The target is a DUF1353 domain-containing protein from Pseudomonas.

Target sequence: MTGRFPDPLVLQAYARGEWVLMHDFRYQSADGETYTAPKYFITDLASTPWIVRPLLTGIEDRACGVIHDLLYCVNQLSRAVCDALFYEMLLVAGADQRRAGLMHWGLRVGGGARYSACAGGMKVEDLAFELMSEAERMAWRARLKPKDMRAPS

Starting minibinder sequence: QPLTPEEQEYYDKNPKARLILYMKQGYDLQKRLSPGSQFEPYFAELERLIEEAKNSDNLEEIGQIFLQVYQVMIALVAQ

Predicted structure:
């Protein structure tokens, strides 16, 4: 199967250097898995390691970055698997193999600290709770209740 | 290919070895992806830089060599 992005990327400025998803955003991998960055997920796109940043060229690379940020924040897949999915997504988005390969290498070199900082999985501060309805807040509090899905500081 | 836990611990404790591993991995990847004589000058320069890093015991110097390796790779992929 060829991977695909079935949804449009819809972002709103949230804070300095941060963006918030205004709709769920999915990647469907070549092996049939679906990865969903949820509505209200906060991504800074600019937290891509310094080694990868000069290689980013446009909106389609940003789509890859959003899902990759999610995968690190959820922290359930190994860093190697998260980074391999980034490479796959770049090829789906139209990057040539040399540039995609160098970006992947950059993540292998520079992504470790960021991945380790996500230990404990997605946190309340990864979502824009103040933008949610009360029903949405209640739903998310229930989803983040399990200890392996929460790491409040 | 993922590192074993023993390998990971070794590289965590040995920054020179870790930086050289990264340079070599990047080199090997780009060598596979960039066939053709037009890329030979880039690989010759990468080889020279990696050997220079192996011969240094100064981590600041090795870090600067790493940045040069990265710049050569950026130029390579822009071809």
């Amino acid at each position: 199967m060829t991977g695909r992005f079935p949804d449009p990327l819809v972002l709103q400025a949230y804070a300095r250097g941060e963006w918030v998803l205004m709709h769920d955003f999915r990647y469907q991998s070549a092996d049939g898995e679906t990865y969903t960055a949820p509505k209200y997920f906060i991504t800074d796109l600019a937290s891509t390691p310094w080694i990868v940043r000069p290689l980013l060229t446009g909106i389609e690379d940003r789509a890859c970055g959003v899902i990759h940020d999610l995968l690190y924040c959820v922290n359930q897949l190994s860093r190697a698997v998260c980074d391999a999915l980034f490479y796959e997504m770049l090829l789906v988005a139209g990057a040539d193999q040399r540039r995609a390969g160098l970006m992947h290498w950059g993540l292998r070199v520079g992504g470790g600290a960021r991945y380790s900082a996500c230990a404990g999985g997605m946190k309340v501060e990864d979502l824009a709770f103040e933008l949610m309805s009360e029903a949405e807040r209640m739903a998310w509090r229930a989803r983040l209740k399990p200890k392996d899905m929460r790491a409040p500081s | 290919q993922p590192l074993t836990p023993e390998e990971q611990e070794y590289y965590d404790k040995n920054p020179k070895a870790r930086l050289i591993l990264y340079m070599k991995q990047g080199y090997d990847l780009q060598k596979r992806l960039s066939p053709g004589s037009q890329f030979e000058p880039y690989f010759a320069e990468l080889e020279r830089l990696i050997e220079e890093a192996k011969n240094s015991d100064n981590l600041e110097e090795i870090g600067q060599i790493f940045l040069q390796v990265y710049q050569v790779m950026i130029a390579l992929v822009a071809q």

All structures and binding changes described here were predicted by computation, not observed in an experiment.

Round 1 tried F66Q in the binder's fourth helix, where the phenylalanine lay against the target's I51, W105 and V109. The swap was computed to be strongly unfavorable, and the starting design remained the incumbent. No reliable bound arrangement emerged, so new contacts could not be read. A polar amide was probably a poor substitute for a ring among these nonpolar side chains.

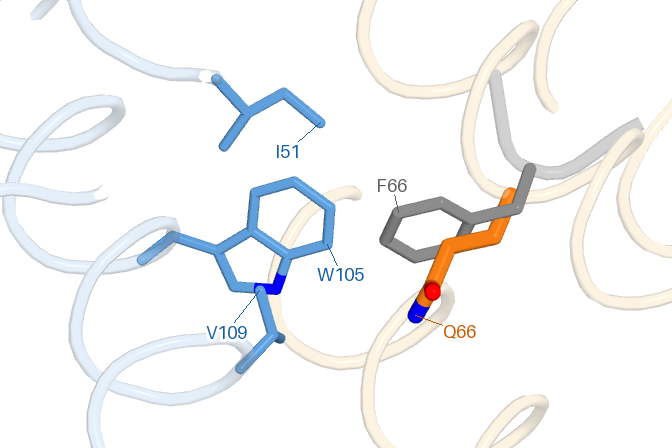
F66Q is shown near the target's I51, W105 and V109, with the old side chain gray, the new one orange and target residues blue. Only one of the repeated predictions is pictured each time, with dashes for its possible hydrogen bonds; the text counts only contacts that most of the models share.

Round 2 made Y70F, one turn along the same helix. The tyrosine touched the target's W50, I51 and W105 and hydrogen-bonded to the I51 backbone. This was computed to be unfavorable. The phenylalanine met target I51, V52, L102, W105 and G106, but the hydrogen bond and the W50 contact were gone, and binder F66 lost I51. The hydroxyl likely anchored the ring in a way that new nonpolar contacts could not replace.

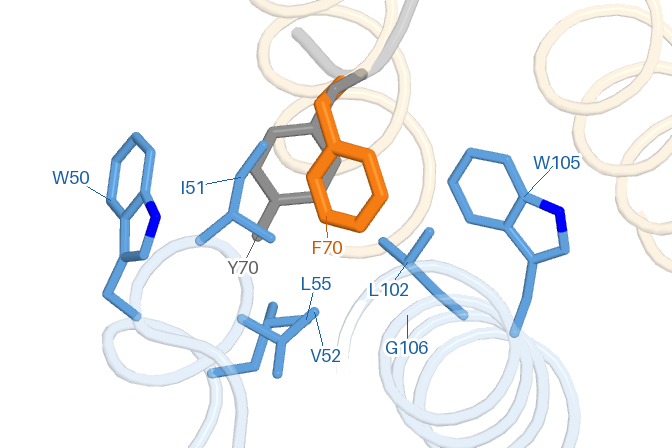
Y70F is shown with the target's W50, I51, V52, L55, L102, W105 and G106.

In round 3, L67H replaced a fourth-helix leucine that rested on the target's W50. The computed effect was neutral, and the incumbent stayed. The histidine only grazed W50, and binder F66 lost target V109, suggesting that neither contact contributed much.

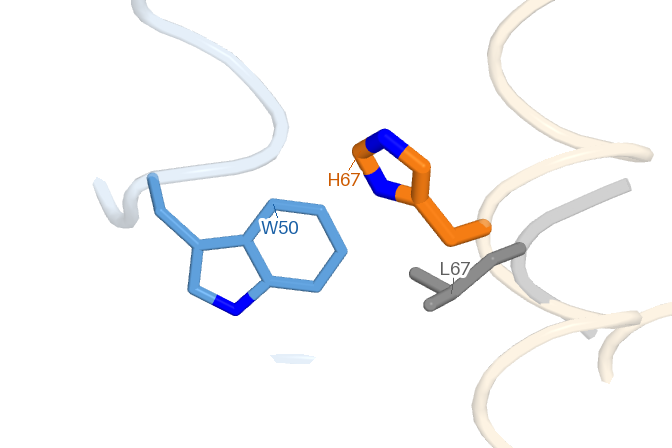
L67H is shown beside the target's W50.

Round 4 brought M73G, at a fourth-helix methionine lying across the target's L102 and W105. It was computed to be highly unfavorable. Glycine hardly reached L102, and binder Y70 came away from target W50. Removing the side chain probably left a hollow in the interface, and glycine also tends to weaken helices.

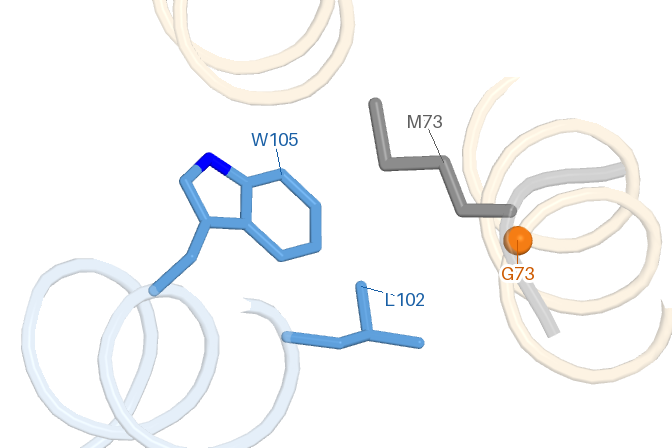
M73G is shown with the target's L102 and W105.

V77W followed in round 5. The valine, near the end of the fourth helix, sat against the target's R98, R99 and L102. The swap was computed to be strongly unfavorable, and the complex could not be modelled with confidence. Tryptophan may have been too large for a space suited to valine.

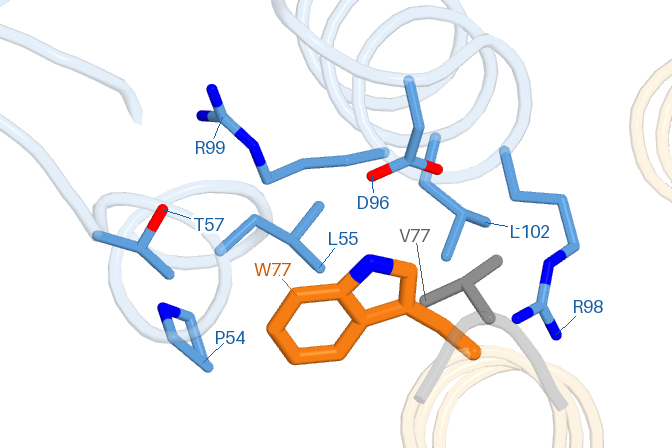
V77W is shown amid the target's P54, L55, T57, D96, R98, R99 and L102.

Round 6 tested L76E, at the neighboring leucine, which only brushed the target's R98. The change was computed to be very unfavorable. The glutamate formed a salt bridge with R98 and binder S34 gained a hydrogen bond to that arginine, while binder Q30 lost its bond to the R98 backbone. Exposed salt bridges often earn little because water competes for both charges, and the leucine may have supported the binder's own fold.

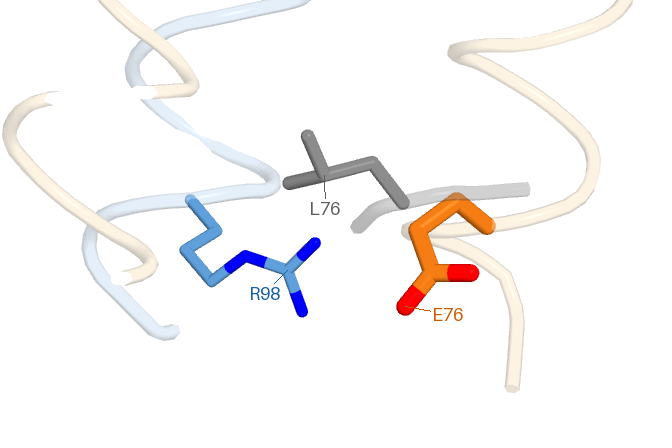
L76E is shown next to the target's R98.

Round 7 tried F66Y, adding a hydroxyl to the ring that touched the target's I51, W105 and V109. This was computed to be strongly unfavorable. Tyrosine kept W105 and V109 but not I51, and binder Y70 traded target W50 for L102. The site seemed to have little tolerance for a polar group, even on an aromatic ring.

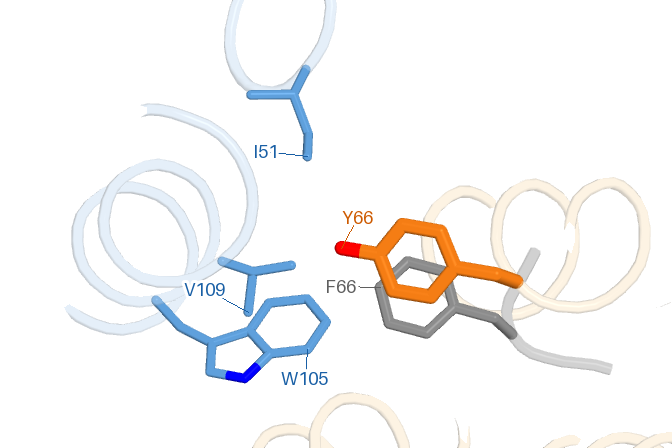
F66Y is shown with the target's I51, W105 and V109.

Round 8 moved to the second helix with L29T, where the leucine lay over the target's G101. The swap was computed to be favorable, and this design became the incumbent. The threonine made no consistent contact with the target, so the contacts did not explain the gain. A smaller residue may have let the helix settle more easily near G101.

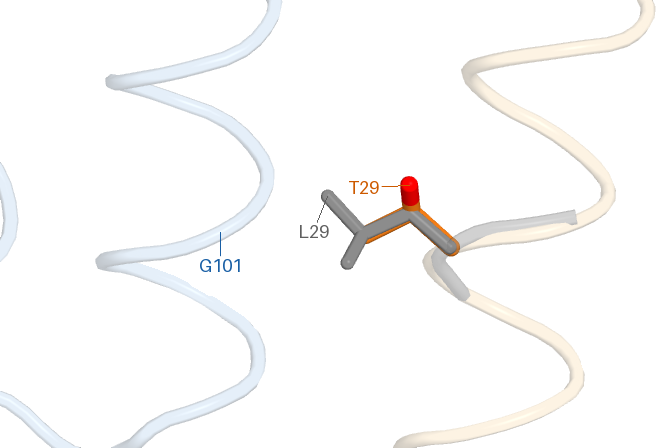
L29T is shown near the target's G101.

Round 9, on the design now carrying L29T, made F66D at the ring touching the target's I51, W105 and V109. The result was computed to be severely unfavorable, with no dependable placement of the binder. Aspartate is short and charged, so it would probably cover little of this nonpolar patch and be costly to strip of water.

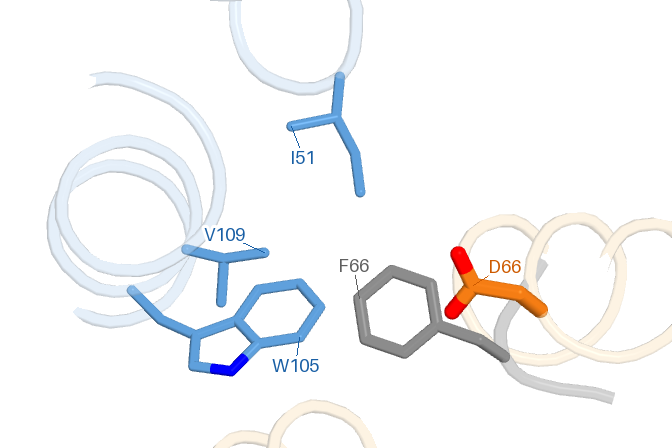
F66D is shown with the target's I51, W105 and V109.

In round 10, V77A trimmed the valine that met the target's R98, R99 and L102. This was computed to be strongly unfavorable. Alanine retained only R98. Together with the tryptophan result, that suggested a snug site, which valine filled and alanine left partly empty.

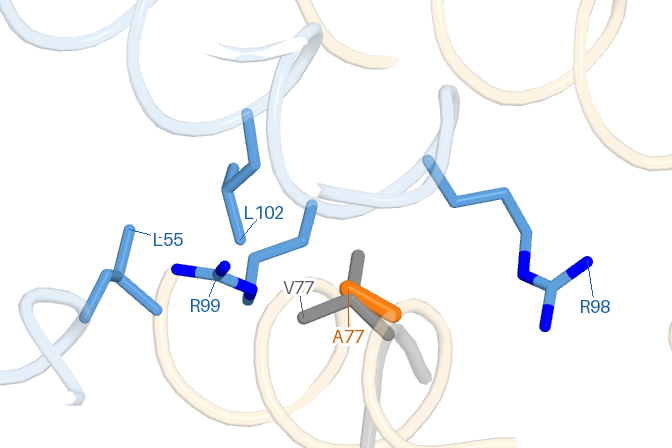
V77A is shown with the target's L55, R98, R99 and L102.

Round 11 repeated Y70F on the newer incumbent, where the tyrosine still touched the target's W50, I51 and W105 and bonded to the I51 backbone. Again it was computed to be unfavorable. The ring met target I51, V52, L102 and W105 without the hydrogen bond. Binder V77 lost target R99, and the backbone of binder L76 gained a bond to target R98. The repeat strengthened the case that the hydroxyl mattered.

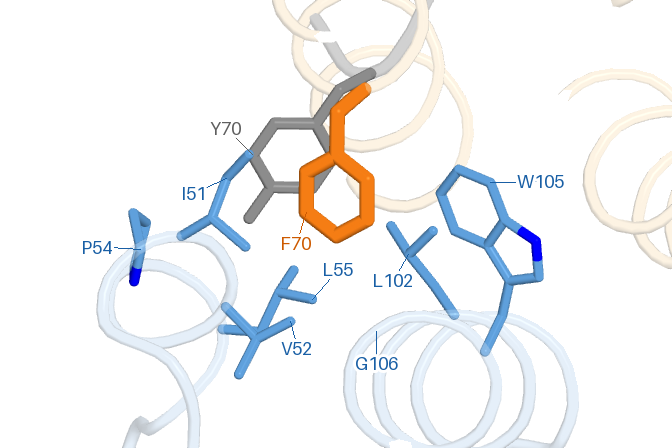
Y70F is shown among the target's I51, V52, P54, L55, L102, W105 and G106.

Round 12 introduced Y22M in the second helix. The tyrosine leaned on the target's V109 and had a backbone hydrogen bond with target W105. The swap was computed to be unfavorable. Methionine preserved both interactions, leaving the loss unexplained by contacts, though a rigid ring may have fitted better than a flexible chain.

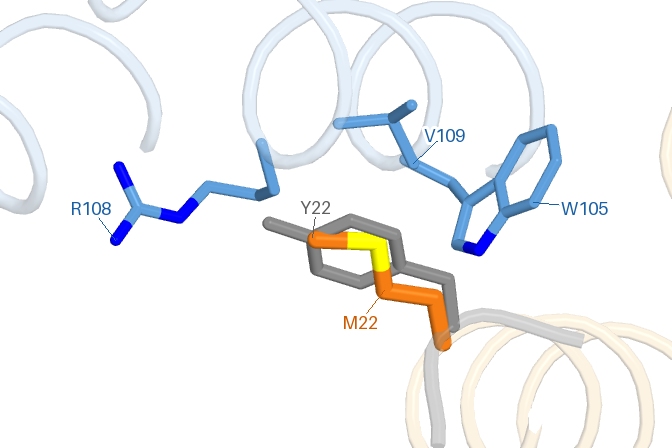
Y22M is shown with the target's W105, R108 and V109.

Round 13 tried L33Q at the end of that helix, where leucine lay along the target's Q97 and R98. It was computed to be highly unfavorable. Glutamine kept Q97 and hydrogen-bonded to target Y87 but left R98. Binder S34 picked up R98, and binder Y70 lost target W50. The new bond apparently could not make up for leucine's nonpolar cover of the arginine's carbon chain.

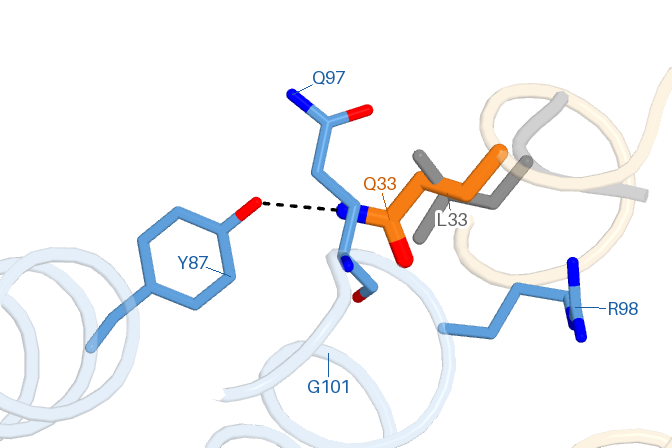
L33Q is shown with the target's Y87, Q97, R98 and G101.

In round 14, F66R replaced the phenylalanine seated against the target's I51, W105 and V109. The computed effect was strongly unfavorable. Arginine kept only a faint touch with V109, while binder I74 gained target L55. Every replacement tried here had brought polarity or charge, which pointed to a need for a wholly nonpolar side chain.

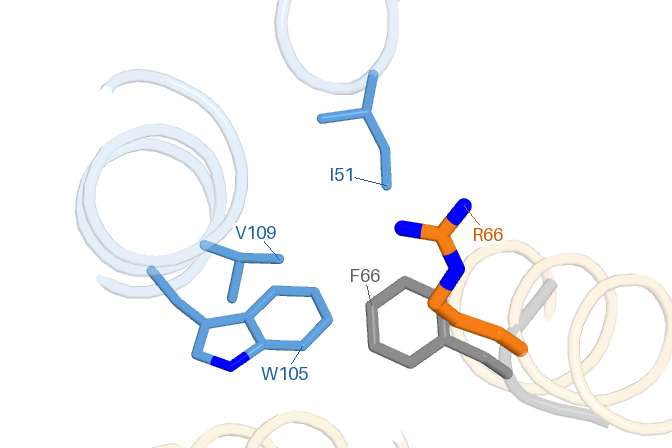
F66R is shown with the target's I51, W105 and V109.

Round 15 made Q79L at the binder's C-terminal residue, which lay outside the helix and skimmed the target's R98. The swap was computed to be neutral and was not kept. Leucine made equally light contact. Binder S34 came against R98, and the backbones of binder L76 and V77 hydrogen-bonded to it, but these additions near a presumably mobile chain end brought no predicted benefit.

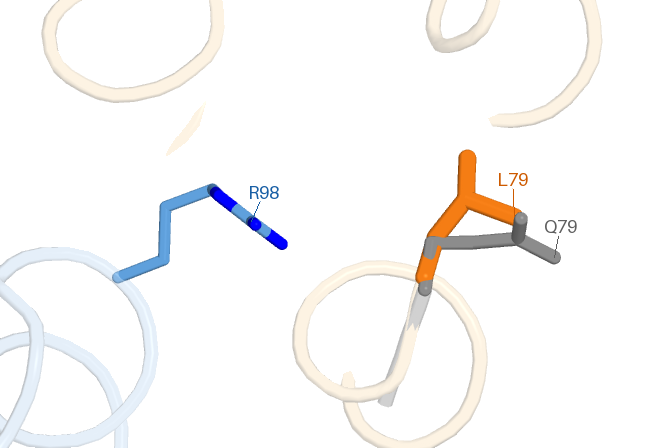
Q79L is shown beside the target's R98.

Round 16 retried L76E, now alongside L29T, at the leucine that lightly touched the target's R98. It was once more computed to be very unfavorable. The salt bridge with R98 formed again, binder Y70 exchanged target W50 for L102, and binder I74 reached target P54. The side effects differed from round 6, so the shared cause was more likely the replacement of leucine by a charge than any particular lost contact.

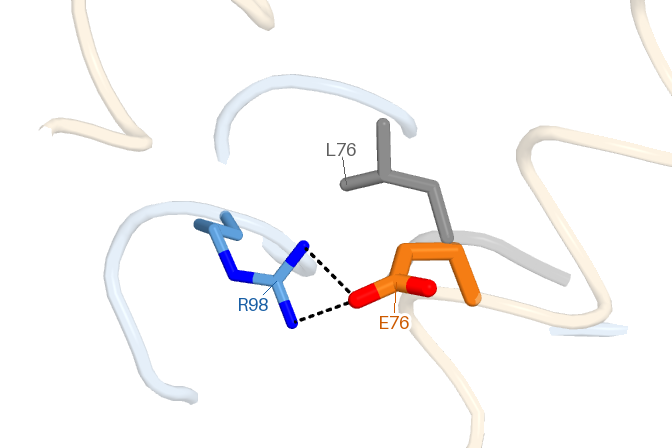
L76E is shown with the target's R98.

Round 17 tested Q30M in the second helix, where glutamine hydrogen-bonded to the backbone of the target's R98. This was computed to be favorable, and the design became the incumbent. Methionine gave up the bond and lay against target G101 and L102. Glycine leaves an open spot on a helix surface, and covering it and the adjacent leucine was probably worth more than the polar link.

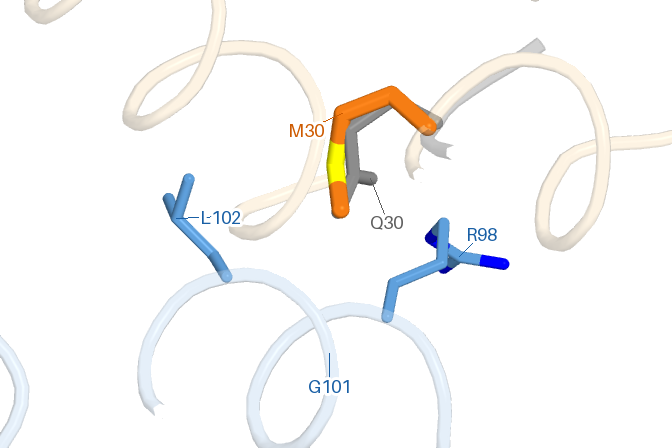
Q30M is shown with the target's R98, G101 and L102.

The best design overall carried L29T+Q30M, and the pair was computed to be strongly favorable relative to the start. In its confidently modelled interface, binder T29 did touch target G101, binder S34 met target R98, and binder F66 held target I51 and W105 but no longer V109.

Final minibinder sequence: QPLTPEEQEYYDKNPKARLILYMKQGYDTMKRLSPGSQFEPYFAELERLIEEAKNSDNLEEIGQIFLQVYQVMIALVAQ

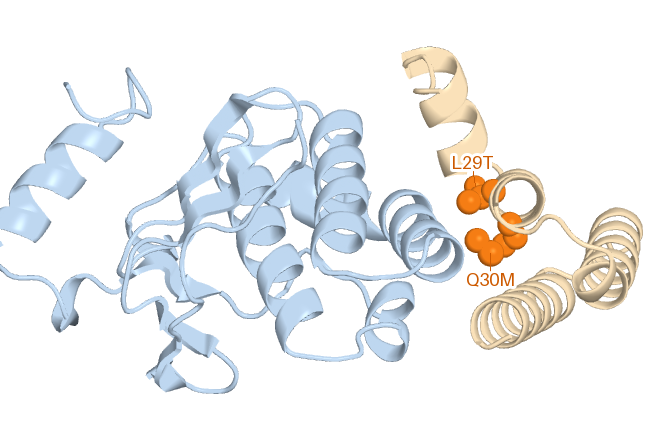
The whole final complex is shown with the target pale blue, the binder pale orange and the side chains that differ from the start as orange spheres.

The predictions favored a binder that covered the target's I51, G101, L102 and W105 and the side chain of R98 with well-fitted, mostly nonpolar residues. On the binder's fourth helix, that meant phenylalanine at 66, tyrosine at 70 with its bond to the target's I51 backbone, methionine at 73, and leucine and valine at 76 and 77. On the second helix, they preferred tyrosine at 22, the smaller threonine at 29, methionine at 30 and leucine at 33. Binder positions 67 and 79 each tolerated the one swap tried.

The predictions argued against polar or charged groups at binder position 66, removing the hydroxyl at 70 or the side chain at 73, and making 77 much larger or smaller. They also disfavored giving up leucine at 33 or 76 for a hydrogen bond or salt bridge, since a new polar contact was no guarantee of stronger predicted binding.